# Reading a minibinder interface with a PC4 domain protein

The target was a Bacillaceae protein containing a transcriptional coactivator p15 (PC4) C-terminal domain. Its site spanned strands, adjoining loops and a few helical residues.

Target sequence: MKRLIWNSDNGKYRVLVRHFEGDPGPLVDYWKLKPNGKKQSIRYKDLPNYVLEQIEIMKSQIMFK

Starting minibinder, 85 residues: HSIDDIDIISEYDPDDEGSLEITLKEYKEVLRKVLKKNPDIKISPSLKVRIKKNIDDDGNIFYNLYIYDIGGGRYRFIEYPPKED

Predicted starting complex, target first:
């Protein structure tokens, strides 16, 4: 299993991308980060554009390797 | 083929304040509704589904489904119910 993790510079978002051998595509998880240090489920369409762009970069990176 | 033939993995993340546990009855009901709205997804033994139940900050329940057609090399991500404008 390959794994990439990213935290936004402003500390508000986290993205995790995983790829299990044999799977035709990656698994993408994303959260907003609360001030209490906890993560919170958020809808994909509520993510800022810079997070959406980062998700696509990471999906490409994990499948390329 | 039926929903009972699908390899389903339910996800629960205890470190995610919005992650909720899901029952067998509930994930079958959600998957049935998603497949009805996506008729191009054919039920088969090669289909795998990962499902995560969530609640957002406003208290709205939503589900993330990752649907893999291993026989066709295909992959679909679906958020249900879709967010309305």
């Amino acid at each position: 299993m390959k794994r990439l993790i990213w935290n936004s510079d402003n500390g508000k978002y986290r993205v995790l991308v995983r790829h299990f051998e044999g799977d035709p595509g990656p698994l993408v998880d994303y959260w907003k980060l609360k001030p209490n240090g906890k993560k919170q489920s958020i809808r994909y369409k509520d993510l800022p554009n810079y997070v959406l762009e980062q998700i696509e970069i990471m999906k490409s990176q994990i499948m390329f390797k | 083929h039926s929903i009972d033939d699908i390899d389903i993995i339910s996800e629960y993340d205890p470190d995610d304040e919005g992650s909720l546990e899901i029952t067998l009855k509930e994930y079958k009901e959600v998957l049935r509704k998603v497949l009805k709205k996506n008729p191009d997804i054919k039920i088969s033994p090669s289909l795998k589904v990962r499902i995560k139940k969530n609640i957002d900050d406003d208290g709205n329940i939503f589900y993330n489904l990752y649907i893999y057609d291993i026989g066709g090399g295909r992959y679909r991500f679906i958020e249900y119910p879709p967010k309305e404008d």

All structures and binding outcomes here were computed, not measured. Each mutant was built on the current lead, initially the starting design, and compared with it. Substitutions always refer to the binder, and target residues are marked as such.

## Around target S41 and the proline loop

The first mutant combined N54E, I55Y and E79Q. N54 had hydrogen-bonded to target S41, the I55 backbone to target Q40, and E79 had formed a salt bridge with target R43. This variant looked like a far worse binder in prediction. It could not be placed reliably, so contacts offered no explanation.

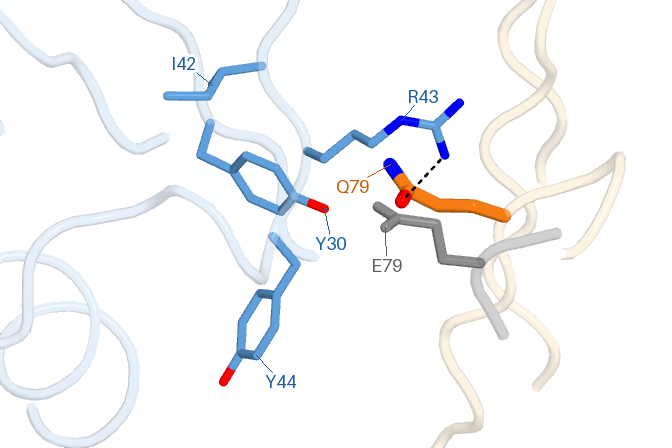
E79Q near target Y30 and I42–Y44, with the old side chain gray, the new orange and target residues blue. Here and below, any dashes link polar atoms that lie close in one sampled model; only those that persist from model to model count as bonds in the text.

Next came D16A and N54Q. D16 had hydrogen-bonded to target W31 and S41, and N54 to the same serine. The variant was predicted to bind better and became the current lead. A16 rested against target K39, Q54 kept the serine bond, and binder E17 gained backbone bonds to target S41. A smaller residue 16 may have let the loop settle.

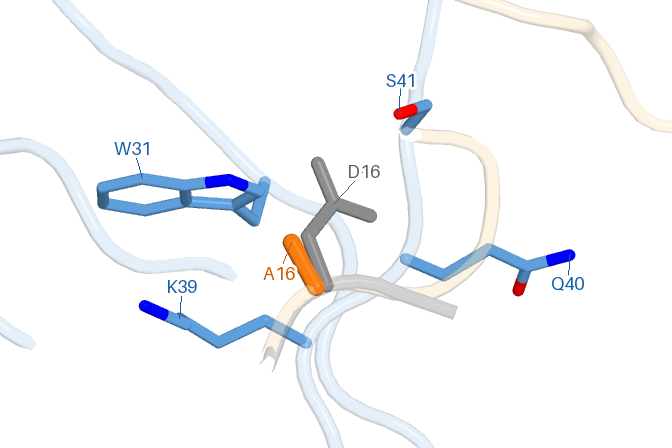
D16A beside target W31 and K39–S41.

R50M and Y75H replaced an arginine touching target F20, D23 and L27 and a tyrosine lying against target G25, P26 and K59. The predicted effect on binding was strongly unfavorable. M50 retained only target L27, and H75 grazed target G25. Losing the arginine's salt bridge or the tyrosine's broad packing could explain it.

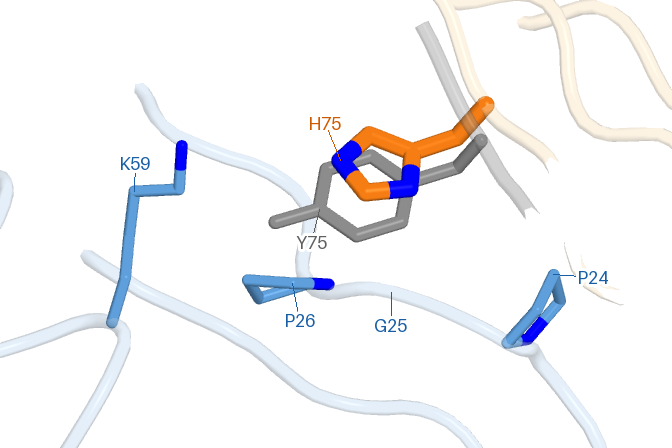
Y75H beside target P24–P26 and K59.

D7K and G72S changed positions without steady target contacts, while P81A changed one whose backbone bonded to target R43. Together they seemed to favor modelled complex formation, and all were carried forward. A81 only brushed target R43, which gained a salt bridge with binder E84. Removing proline perhaps freed the tail, though no substitution was isolated.

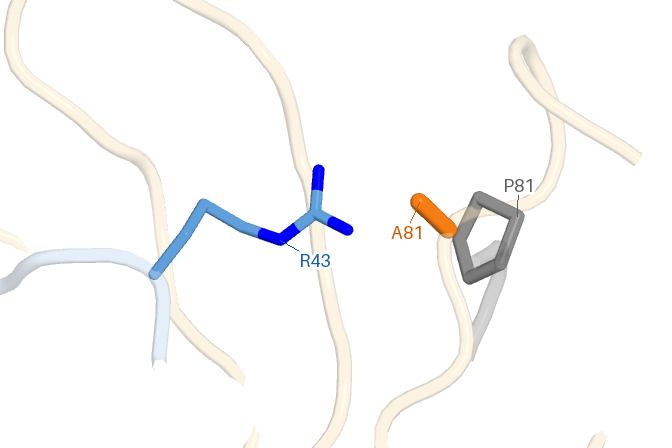
P81A beside target R43.

## Along target K34 to Y44

D15S altered a loop residue grazing target K39, and F62R a strand residue packed against target I42 and R43. The result was a much looser predicted binder. Both new residues made hydrogen bonds, but packing on target I42 disappeared, as did binder E17's backbone bonds to target S41. Arginine beside target R43 may also have been repelled.

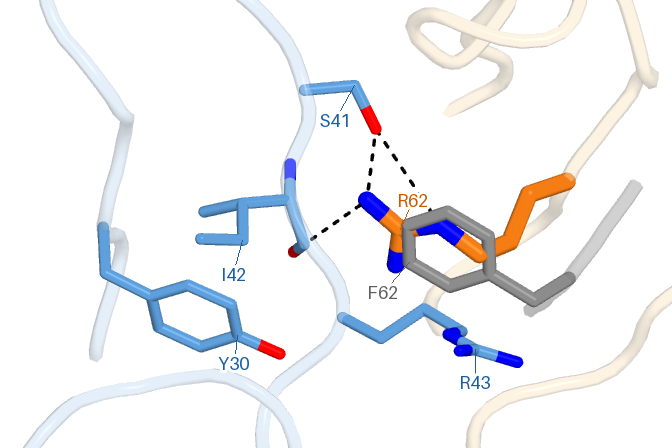
F62R among target Y30 and S41–R43.

Q54S, G73S and E79Q followed. Q54 had bonded to target S41, G73 had skimmed target P24, and E79 had paired with target R43. The model made this look like a worse binder. S54 hardly reached the serine, and Q79 bonded to target Y30 but lacked the salt bridge, suggesting that reach or charge mattered.

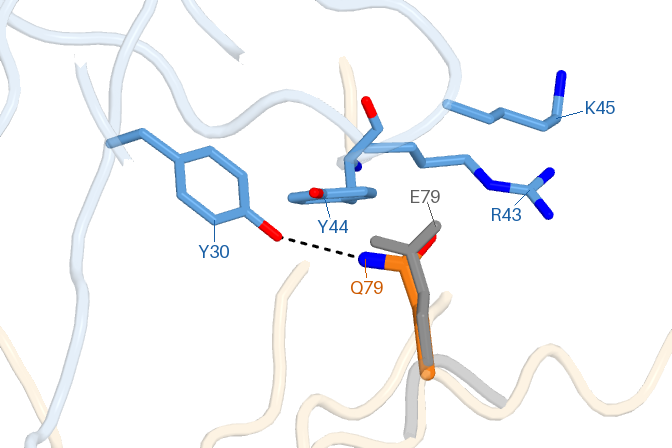
E79Q near target Y30 and R43–K45.

A16D and Q54N restored starting residues at positions touching target K39 and S41. With them came D4N, outside the interface, and R50Y, replacing the salt-bridge partner of target D23. Binding was expected to be worse. D16 regained its hydrogen bonds while binder E17 lost its backbone bonds to target S41, suggesting competing loop arrangements. Y50 offered target D23 a hydrogen bond but no charge.

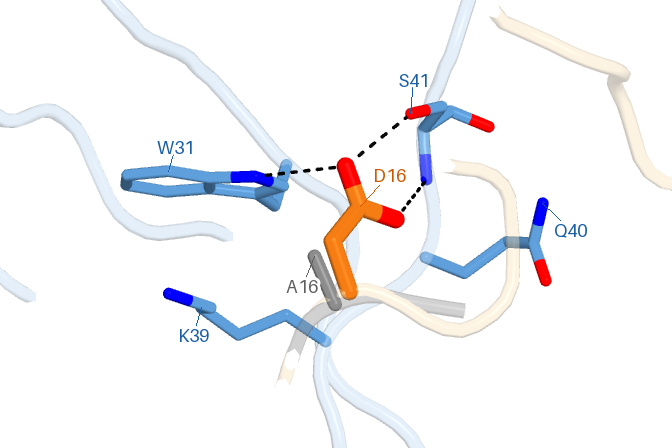
A16D beside target W31 and K39–S41.

E17V removed a salt-bridge partner of target K34, and D69E lengthened a residue grazing target P24. The computed effect on binding was about neutral, and the current lead stayed. V17 kept the backbone bonds to target K39 and S41, which probably mattered more than the charge.

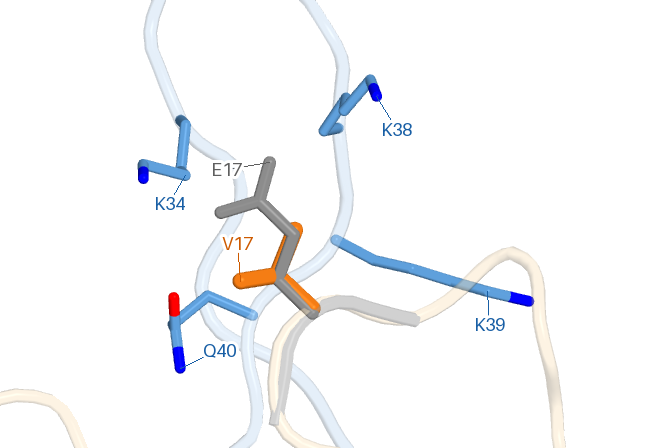
E17V beside target K34 and K38–Q40.

F77Y and E79D changed residues of the fourth strand that packed against target Y44, with E79 also pairing with target R43. They seemed to disfavor complex formation in the model. Those contacts survived, however, and Y77 added a hydrogen bond to target Y30, leaving the decline unexplained.

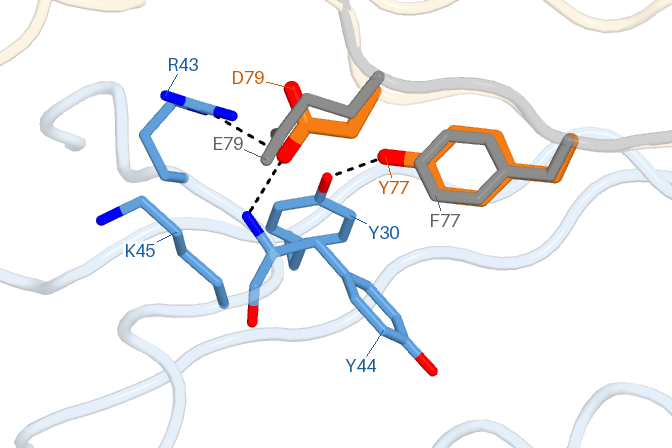
F77Y and E79D near target Y30 and R43–K45.

## Around target R18 to D29

D15Y, K48R, R74I and A81D were combined. K48 had formed a salt bridge with target D23, while the others had brushed target K39, P24 and R43, respectively. The predicted binder was much looser. D81 paired with target R43, but R48 lost its partner, and Y15 lay against target R18. That may have drawn binder D13 and A16 away from target K39.

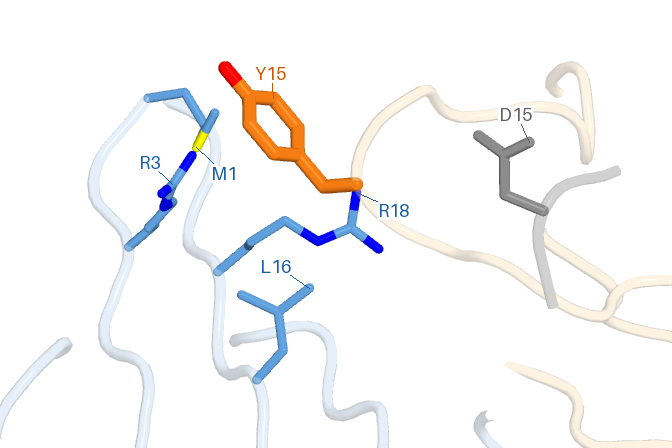
D15Y near target M1, R3, L16 and R18, with the old binder overlaid on the new pose.

D15Q, K52F and Y68A replaced residues that had grazed target K39, paired with target D29 and covered target P24–P26, respectively. This looked like a far worse binder computationally. Q15 made no steady contact, F52 met target L27, and A68 reached only target P24. Lost charge pairing and reduced loop coverage were both plausible causes.

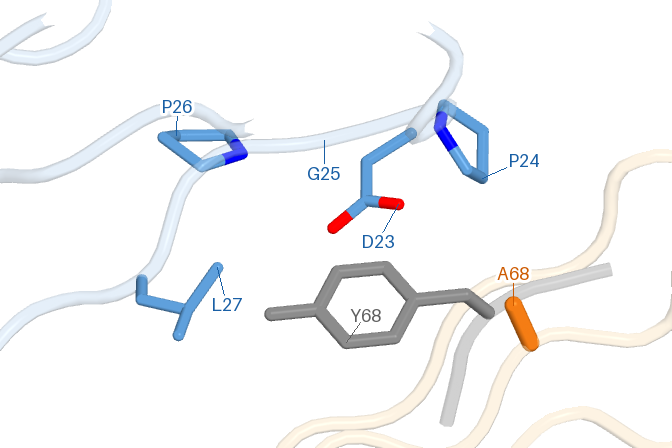
Y68A beside target D23–L27.

E11W and K48N replaced the salt-bridge partners of target R18 and D23, and Y75Q a ring lying over target G25 and P26. The variant was predicted to bind worse. W11 met target L27 and D29, N48 disengaged, and Q75 bonded to the target P26 backbone. The new contacts apparently did not repay the lost salt bridges and ring packing.

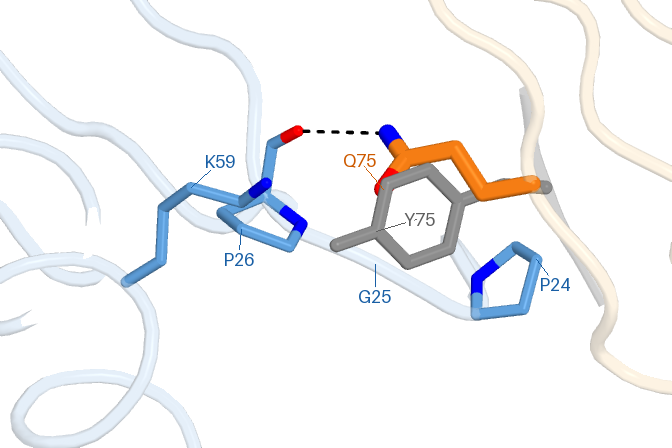
Y75Q beside target P24–P26 and K59.

D69A and G73L changed residues that only skimmed target P24. Their computed effect on binding was strongly unfavorable. No dependable pose emerged, so any cause was speculative, though glycine can adopt backbone shapes that leucine resists.

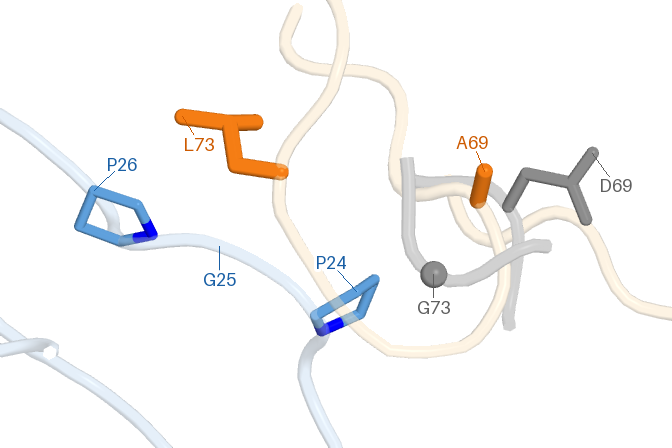
D69A and G73L near target P24–P26, with the variant overlaid on the earlier pose.

## The binder's loop and sheet

E17D shortened the partner of target K34, and S19N changed a residue grazing target S41. Modelled complex formation seemed unaffected, and neither was kept. D17 paired with target K34 and K38 and preserved the backbone pairing, again suggesting that the main chain mattered most here.

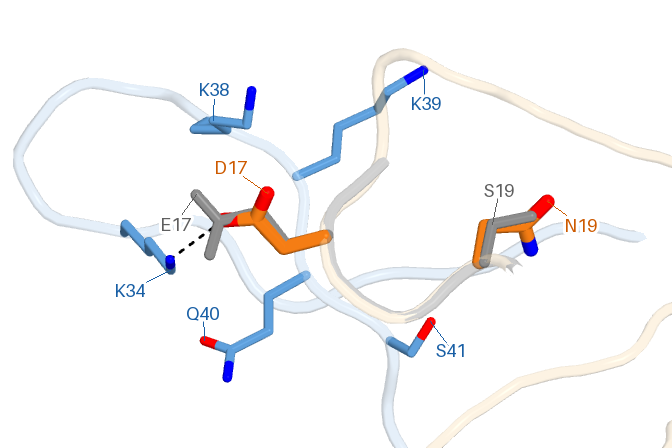
E17D and S19N beside target K34 and K38–S41.

K48I, K52R and I55P lay in the second strand, where the lysines had paired with target D23 and D29 and I55 had brushed target Q40 and S41. The result was a far looser predicted binder. I48 lost its salt bridge, while R52 kept its own but approached the like-charged target R18. Proline may also have distorted the strand, since neighboring Q54 lost its bond to target S41.

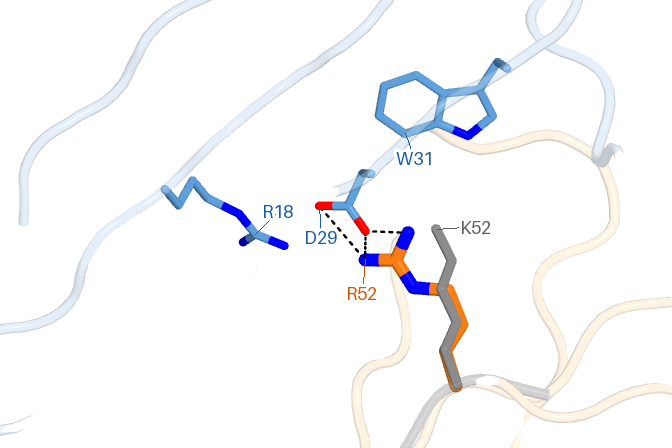
K52R among target R18, D29 and W31.

A16F, D57E, F62I and F77Q altered residues packed against target K39, Q40, I42/R43 and Y44, respectively. In prediction, this looked like a far worse binder. F16 packed more widely and E57 kept a salt bridge with target K32, but I62 lost target I42 and Q77 lost target Y44. Binder E17's backbone bonds to target S41 also vanished, perhaps displaced by the larger residue 16.

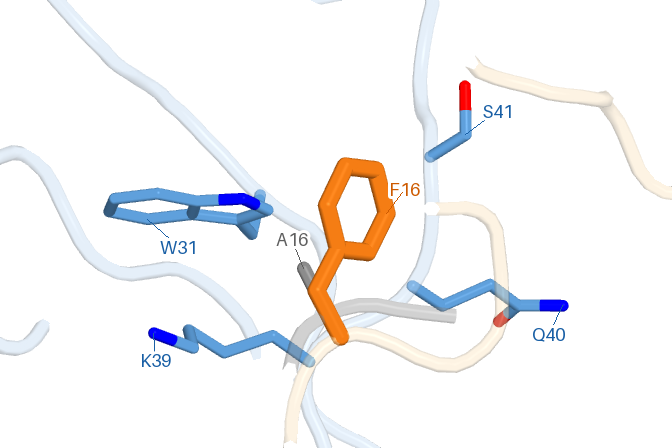
A16F beside target W31 and K39–S41.

S19I changed a residue skimming target S41, and F62Y added a hydroxyl to the ring against target I42 and R43. Binding was expected to be worse. I19 remained marginal, while Y62 exchanged packing on target I42 for a bond to its backbone. Nonpolar contact may have suited that spot better.

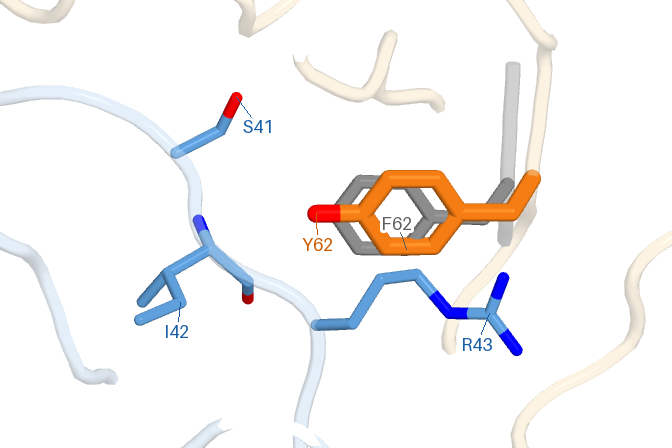
F62Y beside target S41–R43.

E17Y, Y27A, Y68L and R74L came together. E17 had paired with target K34, helical Y27 had no steady target contact, Y68 had covered target P24–P26, and R74 had grazed target P24. The predicted effect on binding was favorable, making this the current lead. Y17 kept the backbone pairing and lay against target K34, K38 and Q40, while L68 met target D23 and P24. A ring can pack well along lysine chains, but no single substitution could be credited.

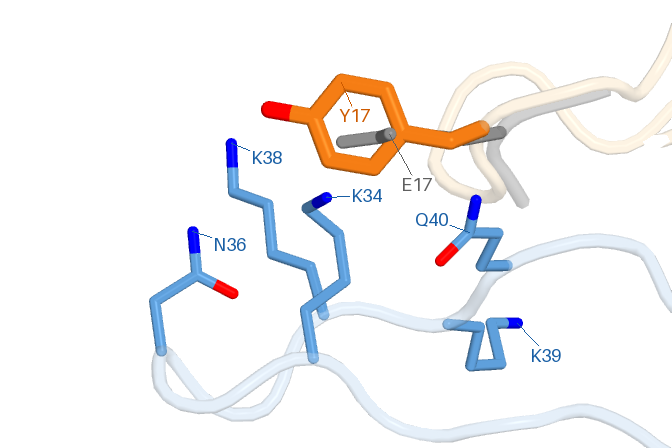
E17Y beside target K34, N36 and K38–Q40.

K52L, F62Q and L68I changed the partners of target D29, I42/R43 and D23/P24, respectively. They seemed to strongly disfavor modelled complex formation. The binder shifted: L52 touched target D29 without a salt bridge, Q62 made only glancing contacts, and I68 kept just target P24. Losing charge and aromatic packing together was the likely cost.

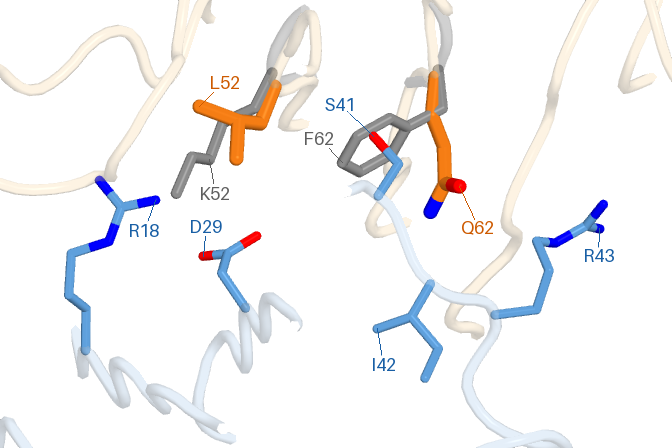
F62Q and K52L near target R18, D29 and S41–R43, with the old binder overlaid on the new pose.

## The whole interface

The best design carried D7K, D16A, E17Y, Y27A, N54Q, Y68L, G72S, R74L and P81A. It was predicted to bind far better than the start, with a confidently modelled interface.

Final sequence: HSIDDIKIISEYDPDAYGSLEITLKEAKEVLRKVLKKNPDIKISPSLKVRIKKQIDDDGNIFYNLYILDIGSGLYRFIEYAPKED

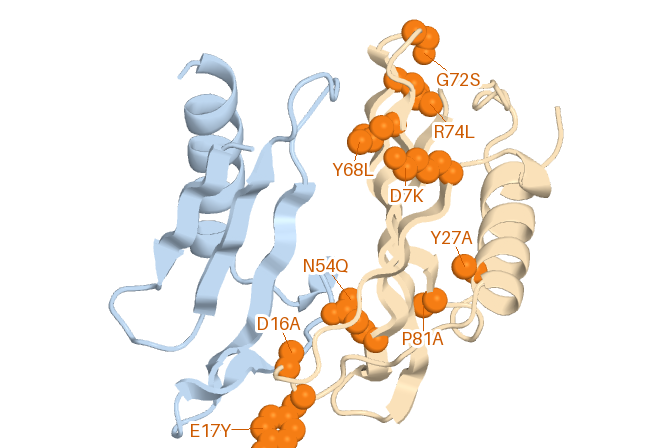
The final complex, with the target pale blue, the binder pale orange and substituted side chains as orange spheres.

The predictions, all from combined substitutions, favored a binder loop paired through its backbone with target K39 and S41. That meant a small alanine at binder position 16, with glutamine at 54 nearby, while position 17 accepted varied side chains. They also favored lysines at 48 and 52 facing target D23 and D29, arginine at 50, and glutamate at 79 facing target R43.

For packing, they favored phenylalanines at 62 and 77 against target I42–Y44, with tyrosine at 75 and leucine or tyrosine at 68 over the target's proline loop. They argued against replacing binder F62, removing the second strand's positive charges, enlarging residue 16 or shrinking residue 75.